Q: What surface does this minibinder cover on its target, a bacterial peptidase A2 domain-containing protein?

Target: MPNITVFDPSEYHVRLVGRMRTAAGLDYEYRAILDTGAPFTEFSDQFLHAAGVLPGIASSVSTKHGLQTQKYRRLKLLRIDICGHVIEDMQVYVSHFEKHWGVDALIGLDFFRQFCVTINYNAGQIITEPYEV

Starting binder: GRPPMSAEAAMEKMFDDQDRLEAEYVASGMATPVEDLIAKVQAAFEALVAKYDVSEETQEDMRVSLQFYYALLRAKYQ

Backbone model:
């Protein structure tokens, strides 16, 4: 059964909402951009620190123009929901995000290559269907 | 000449080495000071950049990442 995720097609970026559960059993909603130009999914250090997943934030990491980032850690998220798909122990990169981006994550090809993905701007929907490995 | 290595490959190799070395440290019972683990991680980085042609920009990004990681290791195992 394919999963359907809604987005606002009038926005320039395809924005998603997902959930993350920590080892403490707490759930956090995160906002993300679909980024098919990124080979790997990344989360903001500010979001991960606020969720108790990252114990500190690097002081010397700069942001780059656009959505370009300096990835300075790699870690596993215990349990994360992306497009309605629950993934355990997902490996993600950590970088510093600009506050005005308004998102906590950039969802990359490491996630999407597991699915047959349809982006339907007419319906404002992303359809993700798992395929057999 | 040294074979080239992309920024992505260099960062992935560095993180793989860190994961392996930290896992070995834990499996050994953490009997030595964390500084011994840090020295091994630093040596792995130096070996990588000695073996492969990694851009100076990428090497600087790796050093920033390593300094953050060393602070985490000291907090975790000291």
């Amino acid at each position: 059964m394919p999963n359907i995720t809604v987005f606002d097609p009038s926005e320039y970026h395809v924005r998603l909402v997902g959930r993350m559960r920590t080892a403490a059993g707490l759930d956090y909603e995160y906002r993300a951009i679909l980024d098919t130009g990124a080979p790997f999914t990344e989360f903001s250090d500010q979001f991960l620190h606020a969720a108790g997943v990252l114990p500190g934030i690097a002081s010397s990491v700069s942001t780059k123009h656009g959505l370009q980032t300096q990835k300075y850690r790699r870690l596993k998220l215990l349990r994360i929901d992306i497009c309605g798909h629950v993934i355990e122990d997902m490996q993600v990169y950590v970088s510093h995000f600009e506050k005005h981006w308004g998102v906590d994550a950039l969802i990359g090809l490491d996630f999407f290559r597991q699915f047959c993905v349809t982006i339907n701007y007419n319906a404002g929907q992303i359809i993700t269907e798992p395929y057999e490995v | 000449g040294r074979p080239p290595m992309s920024a992505e490959a260099a960062m992935e190799k560095m993180f793989d080495d860190q994961d392996r070395l930290e896992a070995e440290y834990v499996a050994s019972g953490m009997a030595t000071p964390v500084e011994d683990l840090i020295a091994k991680v630093q040596a792995a980085f130096e070996a990588l950049v000695a073996k492969y042609d990694v851009s100076e920009e990428t090497q600087e990004d790796m050093r920033v990442s390593l300094q953050f990681y060393y602070a985490l290791l000291r907090a975790k195992y000291q």

A: It covers a patch of strands and a neighboring loop. The binder's first helix lies by the target's Arg73, Arg74 and Tyr93, and its third crosses the target's Gln70, Tyr72 and the loop from Leu54 to Ala58. Every verdict on binding comes from a computed assessment of the interface, and the structures too are predicted rather than measured.

Q: What happens with isoleucine in place of the binder's Phe68, which rests against that loop and the target's Tyr72 and Arg73?

A: Predicted affinity decreases, so the starting design remains the current lead. The binder shifts, and isoleucine reaches the target's Ala58, Val61 and Tyr72 but loses Arg73 and most of the loop. A branched chain probably covers this surface less well than a broad ring.

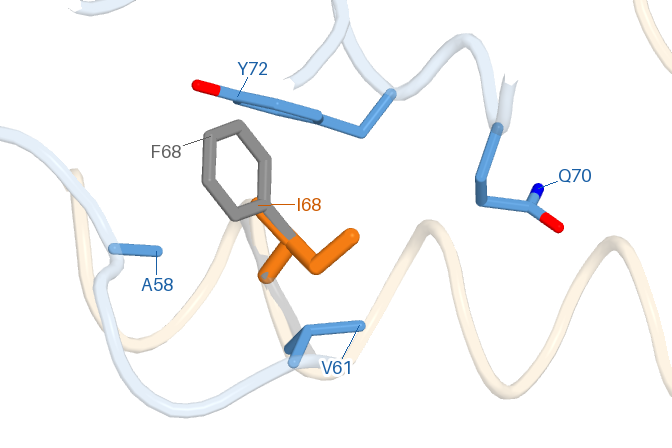
Isoleucine in place of Phe68, with the old side chain gray, the new one orange and the target's Ala58, Val61, Gln70 and Tyr72 blue. Dashes in these pictures mark polar contacts in a single prediction; the text follows the consensus of the predictions, so the two can differ.

Q: And serine in place of the binder's Asp61, which leans on the target's Gln70?

A: Predicted affinity increases, and this mutant becomes the current lead. The binder settles differently, with Ser61 hydrogen bonding to the target's Gln70 and the binder's Val64 packing against that same residue. A small, uncharged side chain may permit a closer fit.

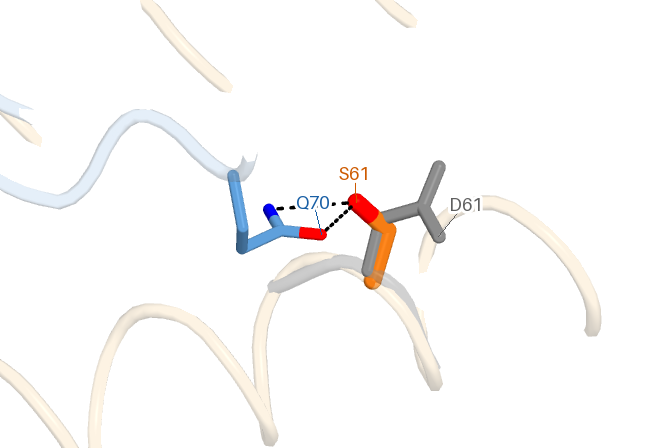
Serine in place of Asp61, beside the target's Gln70.

Q: The binder's Leu72 touches the target's Leu54, Pro55, Ile57 and Tyr72, and its Ala75 touches Pro55. What about phenylalanine in place of Leu72 with tyrosine in place of Ala75?

A: Predicted affinity decreases sharply, and no reliable arrangement of the complex emerges. Two enlarged side chains may crowd the loop, though this mutant alone cannot separate their effects.

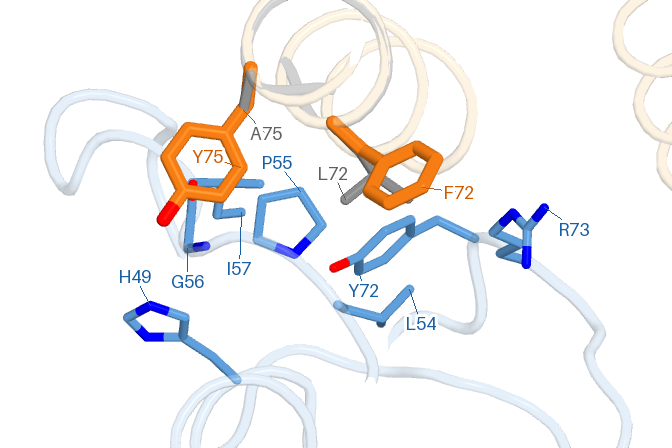
Phenylalanine in place of Leu72 and tyrosine in place of Ala75, overlaid near the target's Leu54, Pro55, Ile57 and Tyr72.

Q: What of glutamine in place of the binder's Asp16, which forms a salt bridge with the target's Arg74, plus asparagine in place of Ser61, which bonds to the target's Gln70?

A: There is a large decrease in predicted affinity, and the binder's placement becomes uncertain. The lost charge, the extra bulk at position 61, or both could be responsible.

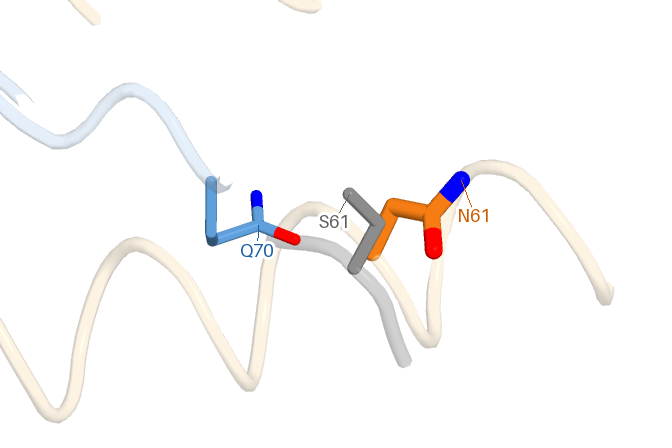
Asparagine in place of Ser61, near the target's Gln70.

Q: Suppose the only change is phenylalanine in place of the binder's Leu72, which sits against the loop and the target's Tyr72?

A: Predicted affinity increases, making this the current lead. The ring meets the target's Leu54, Pro55, Gly56, Tyr72 and Arg73, whose flat faces plausibly suit an aromatic partner. The binder's Gln18 also gains a hydrogen bond to the backbone of the target's Tyr72. The earlier pair's decrease therefore points to tyrosine at position 75, at least alongside this ring.

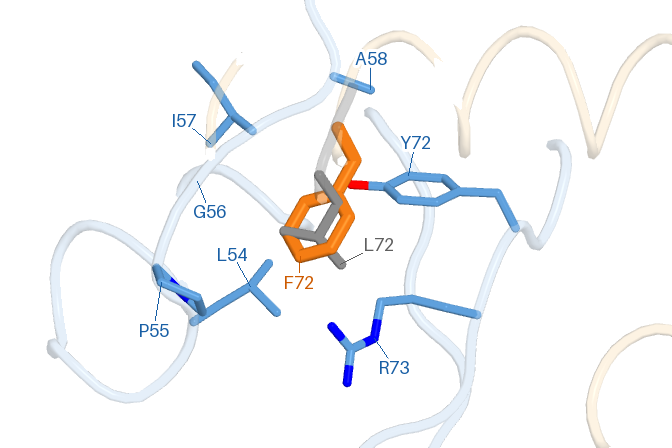
Phenylalanine in place of Leu72, among the target's Leu54, Pro55, Gly56, Tyr72 and Arg73.

Q: The binder's Phe15 lies against the target's Lys71, Tyr72, Arg73, Arg74 and Tyr93. How does glutamate in place of Phe15 fare?

A: Predicted affinity decreases steeply, leaving no trustworthy model of the complex. Despite the positive charges nearby, this position probably needs a nonpolar group to cover the target's rings and the hydrocarbon stems of its lysine and arginines.

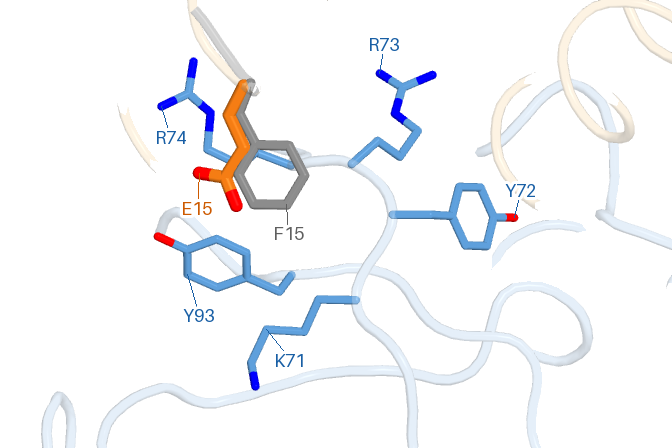
Glutamate in place of Phe15, overlaid by the target's Lys71, Tyr72, Arg73, Arg74 and Tyr93.

Q: What about valine in place of the binder's Ser61, which now only grazes the target's Gln70?

A: The decrease in predicted affinity is large, and the binder finds no convincing position. So light a contact does not explain that. Valine's branching may disturb the helix or obstruct a close approach.

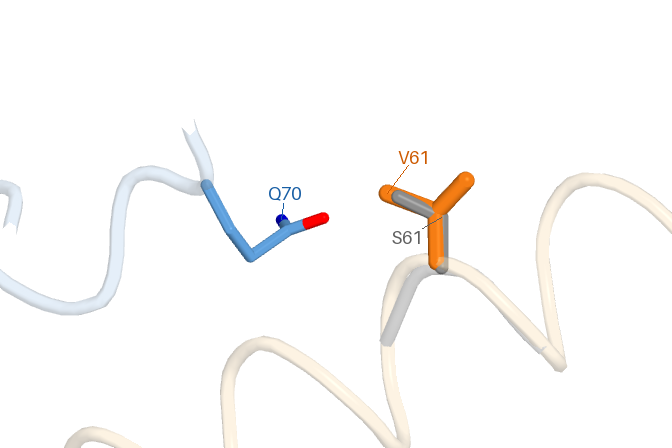
Valine in place of Ser61, overlaid near the target's Gln70.

Q: Take isoleucine in place of the binder's Ala71, which touches the target's Ala58, and asparagine in place of Phe72, which spans the loop and the target's Tyr72 and Arg73. What follows?

A: Predicted affinity decreases. Neither new residue keeps a stable contact with the target. Losing the ring is a plausible cause, but added bulk at position 71 could also contribute.

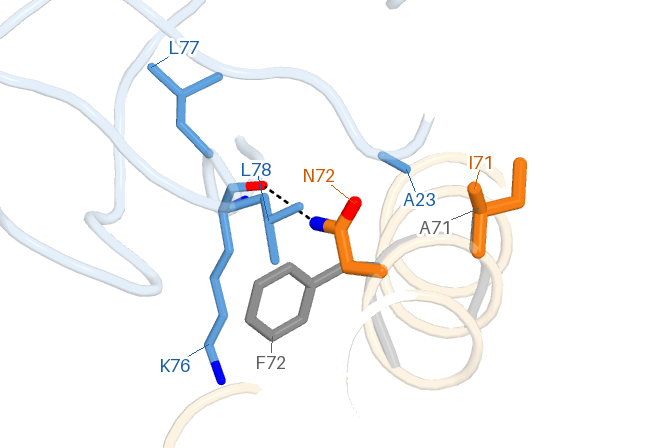
Isoleucine in place of Ala71 and asparagine in place of Phe72, with the target's Ala23, Lys76, Leu77 and Leu78.

Q: And methionine in place of the binder's Phe15, in its seat between the target's Tyr93 and the stretch from Lys71 to Arg74?

A: Predicted affinity is essentially unchanged, and the current lead keeps phenylalanine. Methionine touches the same residues. Set beside glutamate, this suggests that nonpolar bulk matters more here than aromaticity.

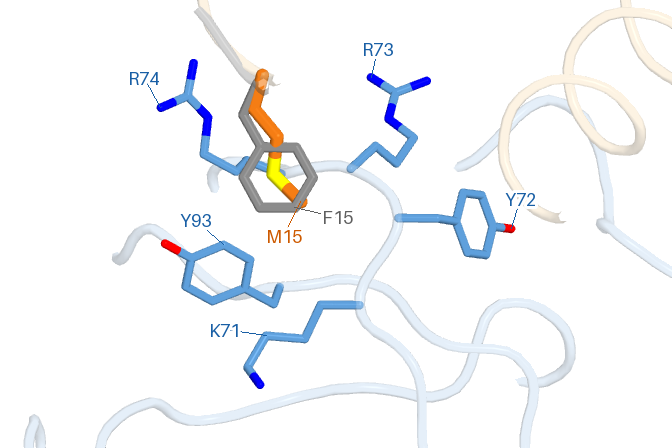
Methionine in place of Phe15, against the target's Lys71, Tyr72, Arg73, Arg74 and Tyr93.

Q: The binder's Glu12 pairs with the target's Arg74 and hydrogen bonds to Tyr93, while its Phe68 now contacts the target's Ala58, Gln70, Tyr72 and His96. What about glutamine in place of Glu12 and alanine in place of Phe68?

A: Predicted affinity decreases greatly. The binder adopts a different orientation, with Gln12 holding no lasting contact and Ala68 just brushing the target's Val53, Pro55 and Leu75. Both helices lose a likely anchor, so neither change can be singled out.

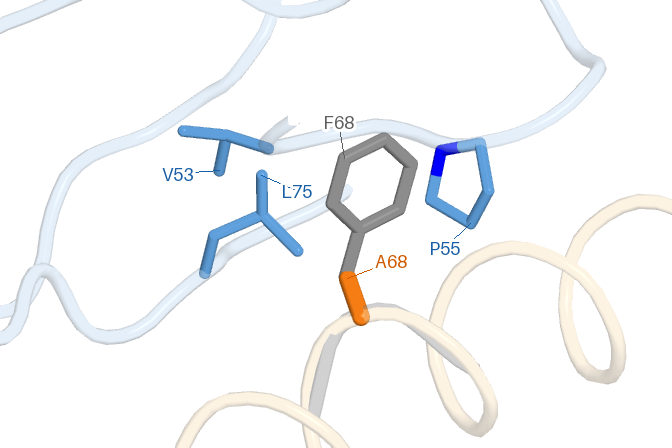
Alanine in place of Phe68, near the target's Val53, Pro55 and Leu75.

Q: What comes of glutamate in place of the binder's Asp19, another partner of the target's Arg74, with glutamine in place of Lys76, which touches the target's Pro55 and lies near Arg73?

A: Predicted affinity increases, and both changes enter the current lead. Glu19 keeps the salt bridge, and Gln76 keeps the proline contact without putting a positive charge beside the target's Arg73. Relief of repulsion or glutamate's longer reach may help, but neither is tested alone.

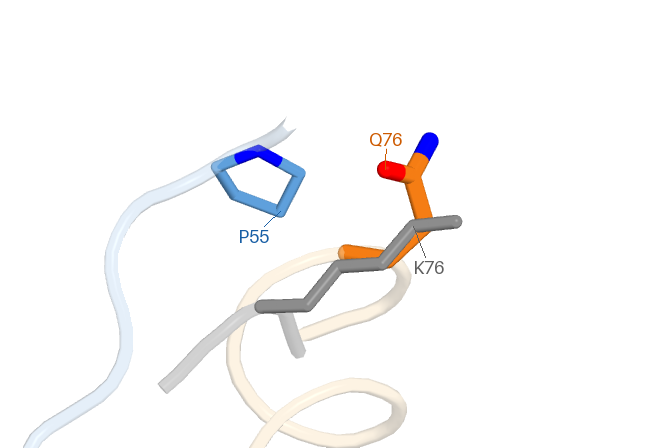
Glutamine in place of Lys76, beside the target's Pro55.

Q: How about methionine in place of the binder's Asp16, paired with the target's Arg74, and tyrosine in place of Phe72, which rests on the target's Pro55, Tyr72 and Arg73?

A: This brings a large decrease in predicted affinity. Met16 hardly reaches the target's Arg74, and the binder's Glu12 loses its bond to Tyr93. The new tyrosine still packs along the loop and hydrogen bonds to the target's Arg73. The missing salt bridge is a reasonable suspect, though the added hydroxyl may share the blame.

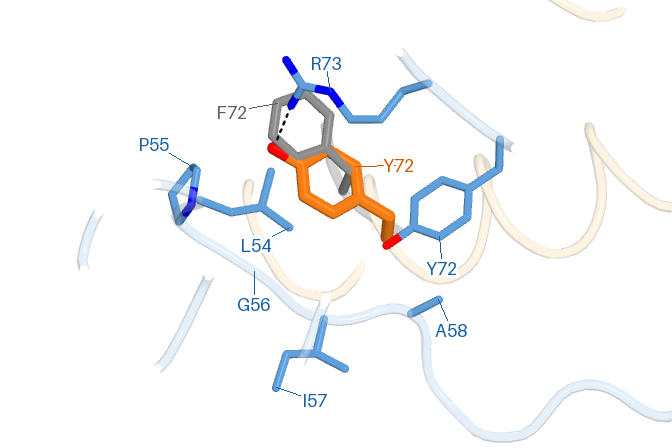
Tyrosine in place of Phe72, by the target's Leu54, Gly56, Ala58, Tyr72 and Arg73.

Q: What if the sole change is glutamate in place of the binder's Phe72, against the target's Pro55, Tyr72 and Arg73?

A: Predicted affinity decreases sharply. Glutamate forms a salt bridge with the target's Arg73 and touches the loop, but both it and the binder's Ala75 lose Pro55. The ion pair apparently cannot repay the cost of putting a charge on a largely nonpolar patch.

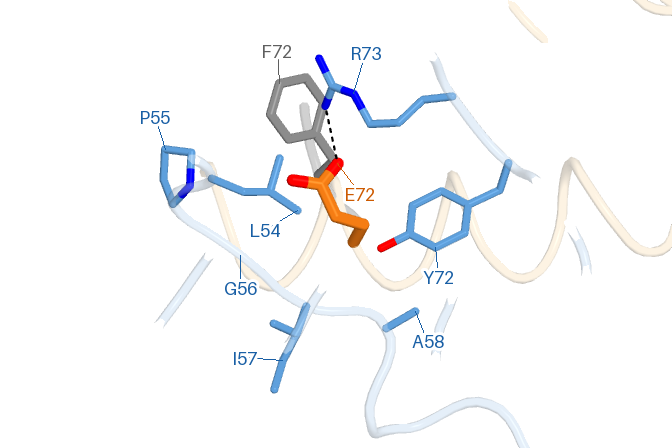
Glutamate in place of Phe72, near the target's Leu54, Pro55, Ile57, Tyr72 and Arg73.

Q: And methionine in place of the binder's Tyr69, which lies against the target's Tyr72 and Arg73?

A: Predicted affinity decreases. Methionine keeps the target's Tyr72 but loses Arg73, and the binder's Gln18 loses its hydrogen bond. A flat ring probably spans the two target side chains better than a flexible chain does.

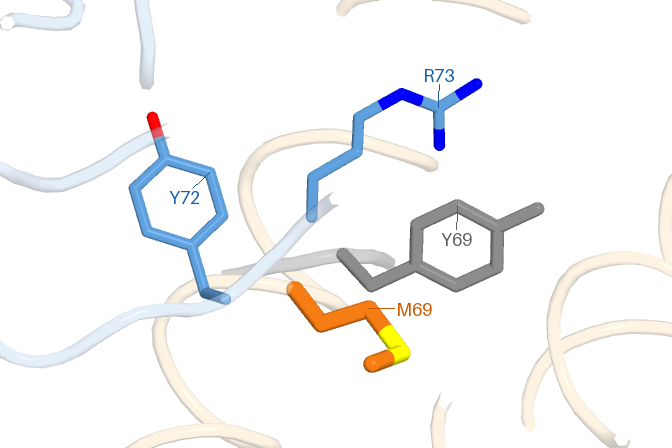
Methionine in place of Tyr69, beside the target's Tyr72 and Arg73.

Q: What about lysine in place of the binder's Phe72, the ring on the target's Pro55, Tyr72 and Arg73?

A: Predicted affinity decreases by a wide margin. Lysine lies along the loop but misses the target's Pro55 and brings its charge close to Arg73. Repulsion may contribute, but since glutamate also fares poorly, the loss of nonpolar packing is the likelier common cause.

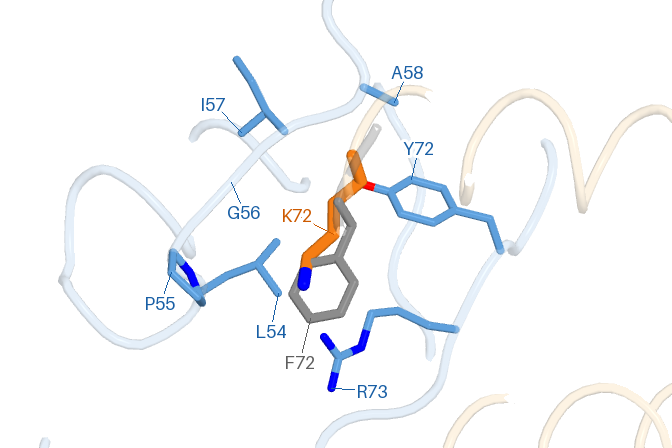
Lysine in place of Phe72, near the target's Leu54, Gly56, Ile57, Tyr72 and Arg73.

Q: The binder's Gln18 hydrogen bonds to the backbone of the target's Tyr72. What does leucine in place of Gln18 do?

A: A large decrease in predicted affinity follows. Leucine makes only a glancing contact with that tyrosine and cannot hydrogen bond through its side chain, probably leaving a polar group on the target's strand without a partner.

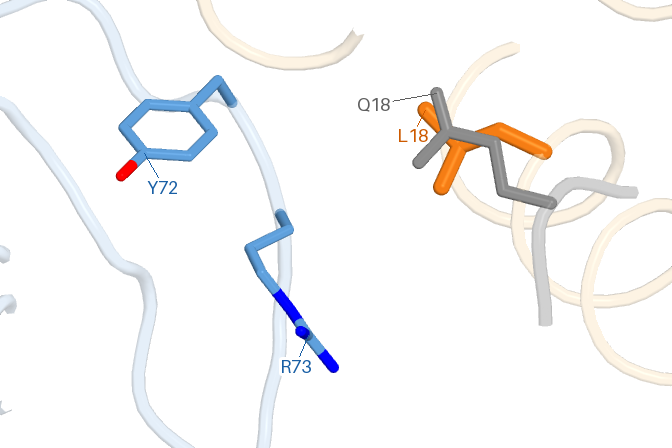
Leucine in place of Gln18, near the target's Tyr72 and Arg73.

Q: With Glu19 and Gln76 now in the binder, what about glutamate in place of Phe15, which still touches the target's Lys71 through Arg74 and Tyr93?

A: Again predicted affinity decreases steeply, with no dependable placement of the binder. The apparent need for nonpolar bulk persists in this background.

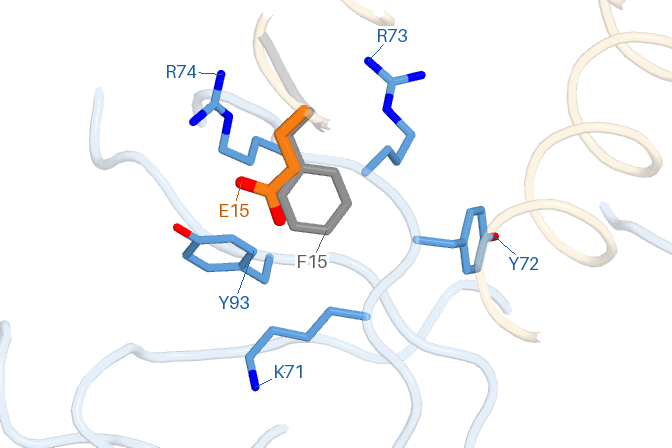
Glutamate in place of Phe15, overlaid among the target's Lys71, Tyr72, Arg73, Arg74 and Tyr93.

Q: And lysine in place of the binder's Glu19, which forms a salt bridge with the target's Arg74?

A: Predicted affinity decreases greatly. Lysine finds no steady partner, and the binder's Glu12 and Gln18 lose their hydrogen bonds. Aspartate and glutamate both pair with the arginine, so reversing the charge probably turns attraction into repulsion.

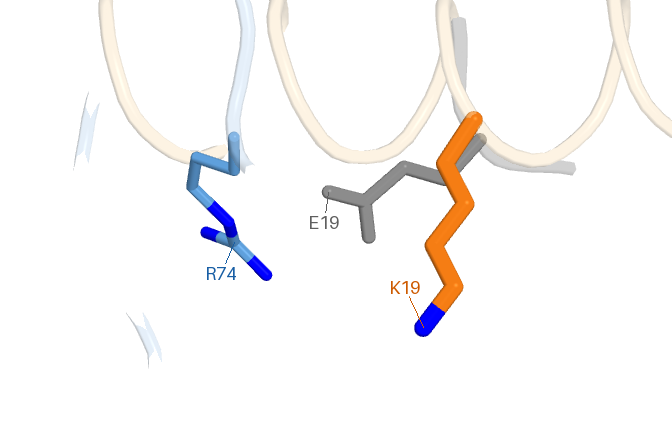
Lysine in place of Glu19, near the target's Arg74.

Q: The binder's Met11 skims the target's Gln70 and Lys71, and its Phe68 contacts the target's Ser59, Gln70, Tyr72 and His96. What about isoleucine in place of Met11 with glutamate in place of Phe68?

A: The result is a large decrease in predicted affinity. Ile11 has no consistent contact. Glu68 hydrogen bonds to the target's Ser60 and still touches Gln70 and Tyr72, but loses Ser59 and His96. Removing the ring may be costly, as the earlier mutants at position 68 suggest, but the two changes are not separated.

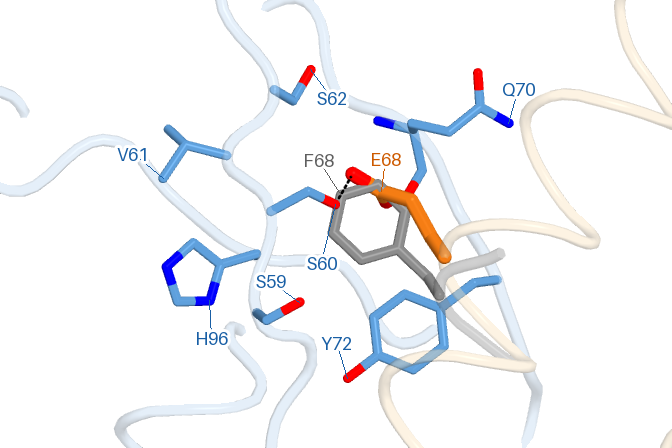
Glutamate in place of Phe68, by the target's Ser59, Ser60, Gln70, Tyr72 and His96.

Q: Which design comes out best overall?

A: The one with glutamate in place of Asp19, serine in place of Asp61, phenylalanine in place of Leu72 and glutamine in place of Lys76. Its predicted affinity is far above that of the starting binder, and its interface is modelled with confidence.

Final binder: GRPPMSAEAAMEKMFDDQERLEAEYVASGMATPVEDLIAKVQAAFEALVAKYDVSEETQESMRVSLQFYYAFLRAQYQ

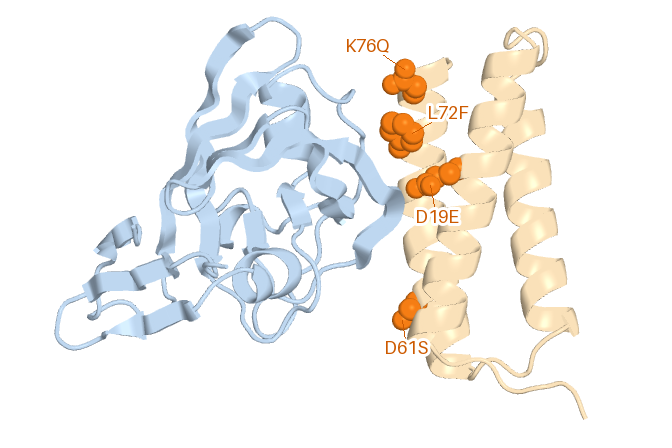
The whole final complex, with the target pale blue, the binder pale orange and side chains that differ from the start as orange spheres.

Q: What does this target want from a binder?

A: On the binder's first helix, the predictions favor acids at positions 12, 16 and 19 around the target's Arg74, though only position 19 is tested alone. They favor a large nonpolar residue at 15, either phenylalanine or methionine, and glutamine at 18 to bond with the backbone of the target's Tyr72.

On the third helix, they favor aromatic rings at 68, 69 and 72, which gather around the target's Tyr72 and reach His96, Arg73 and Pro55 between them. Small residues appear to suit the flanking positions, with serine at 61 near the target's Gln70 and alanines at 71 and 75 against the loop. Neutral glutamine at 76 is favored in combination with glutamate at 19.

The things to avoid are valine at 61, leucine at 18, probably a bulky residue at 75, and positive charge facing the target's arginines. The predictions also argue against acids at 15 and 72, where a basic neighbor on the target does not appear to make up for lost nonpolar packing.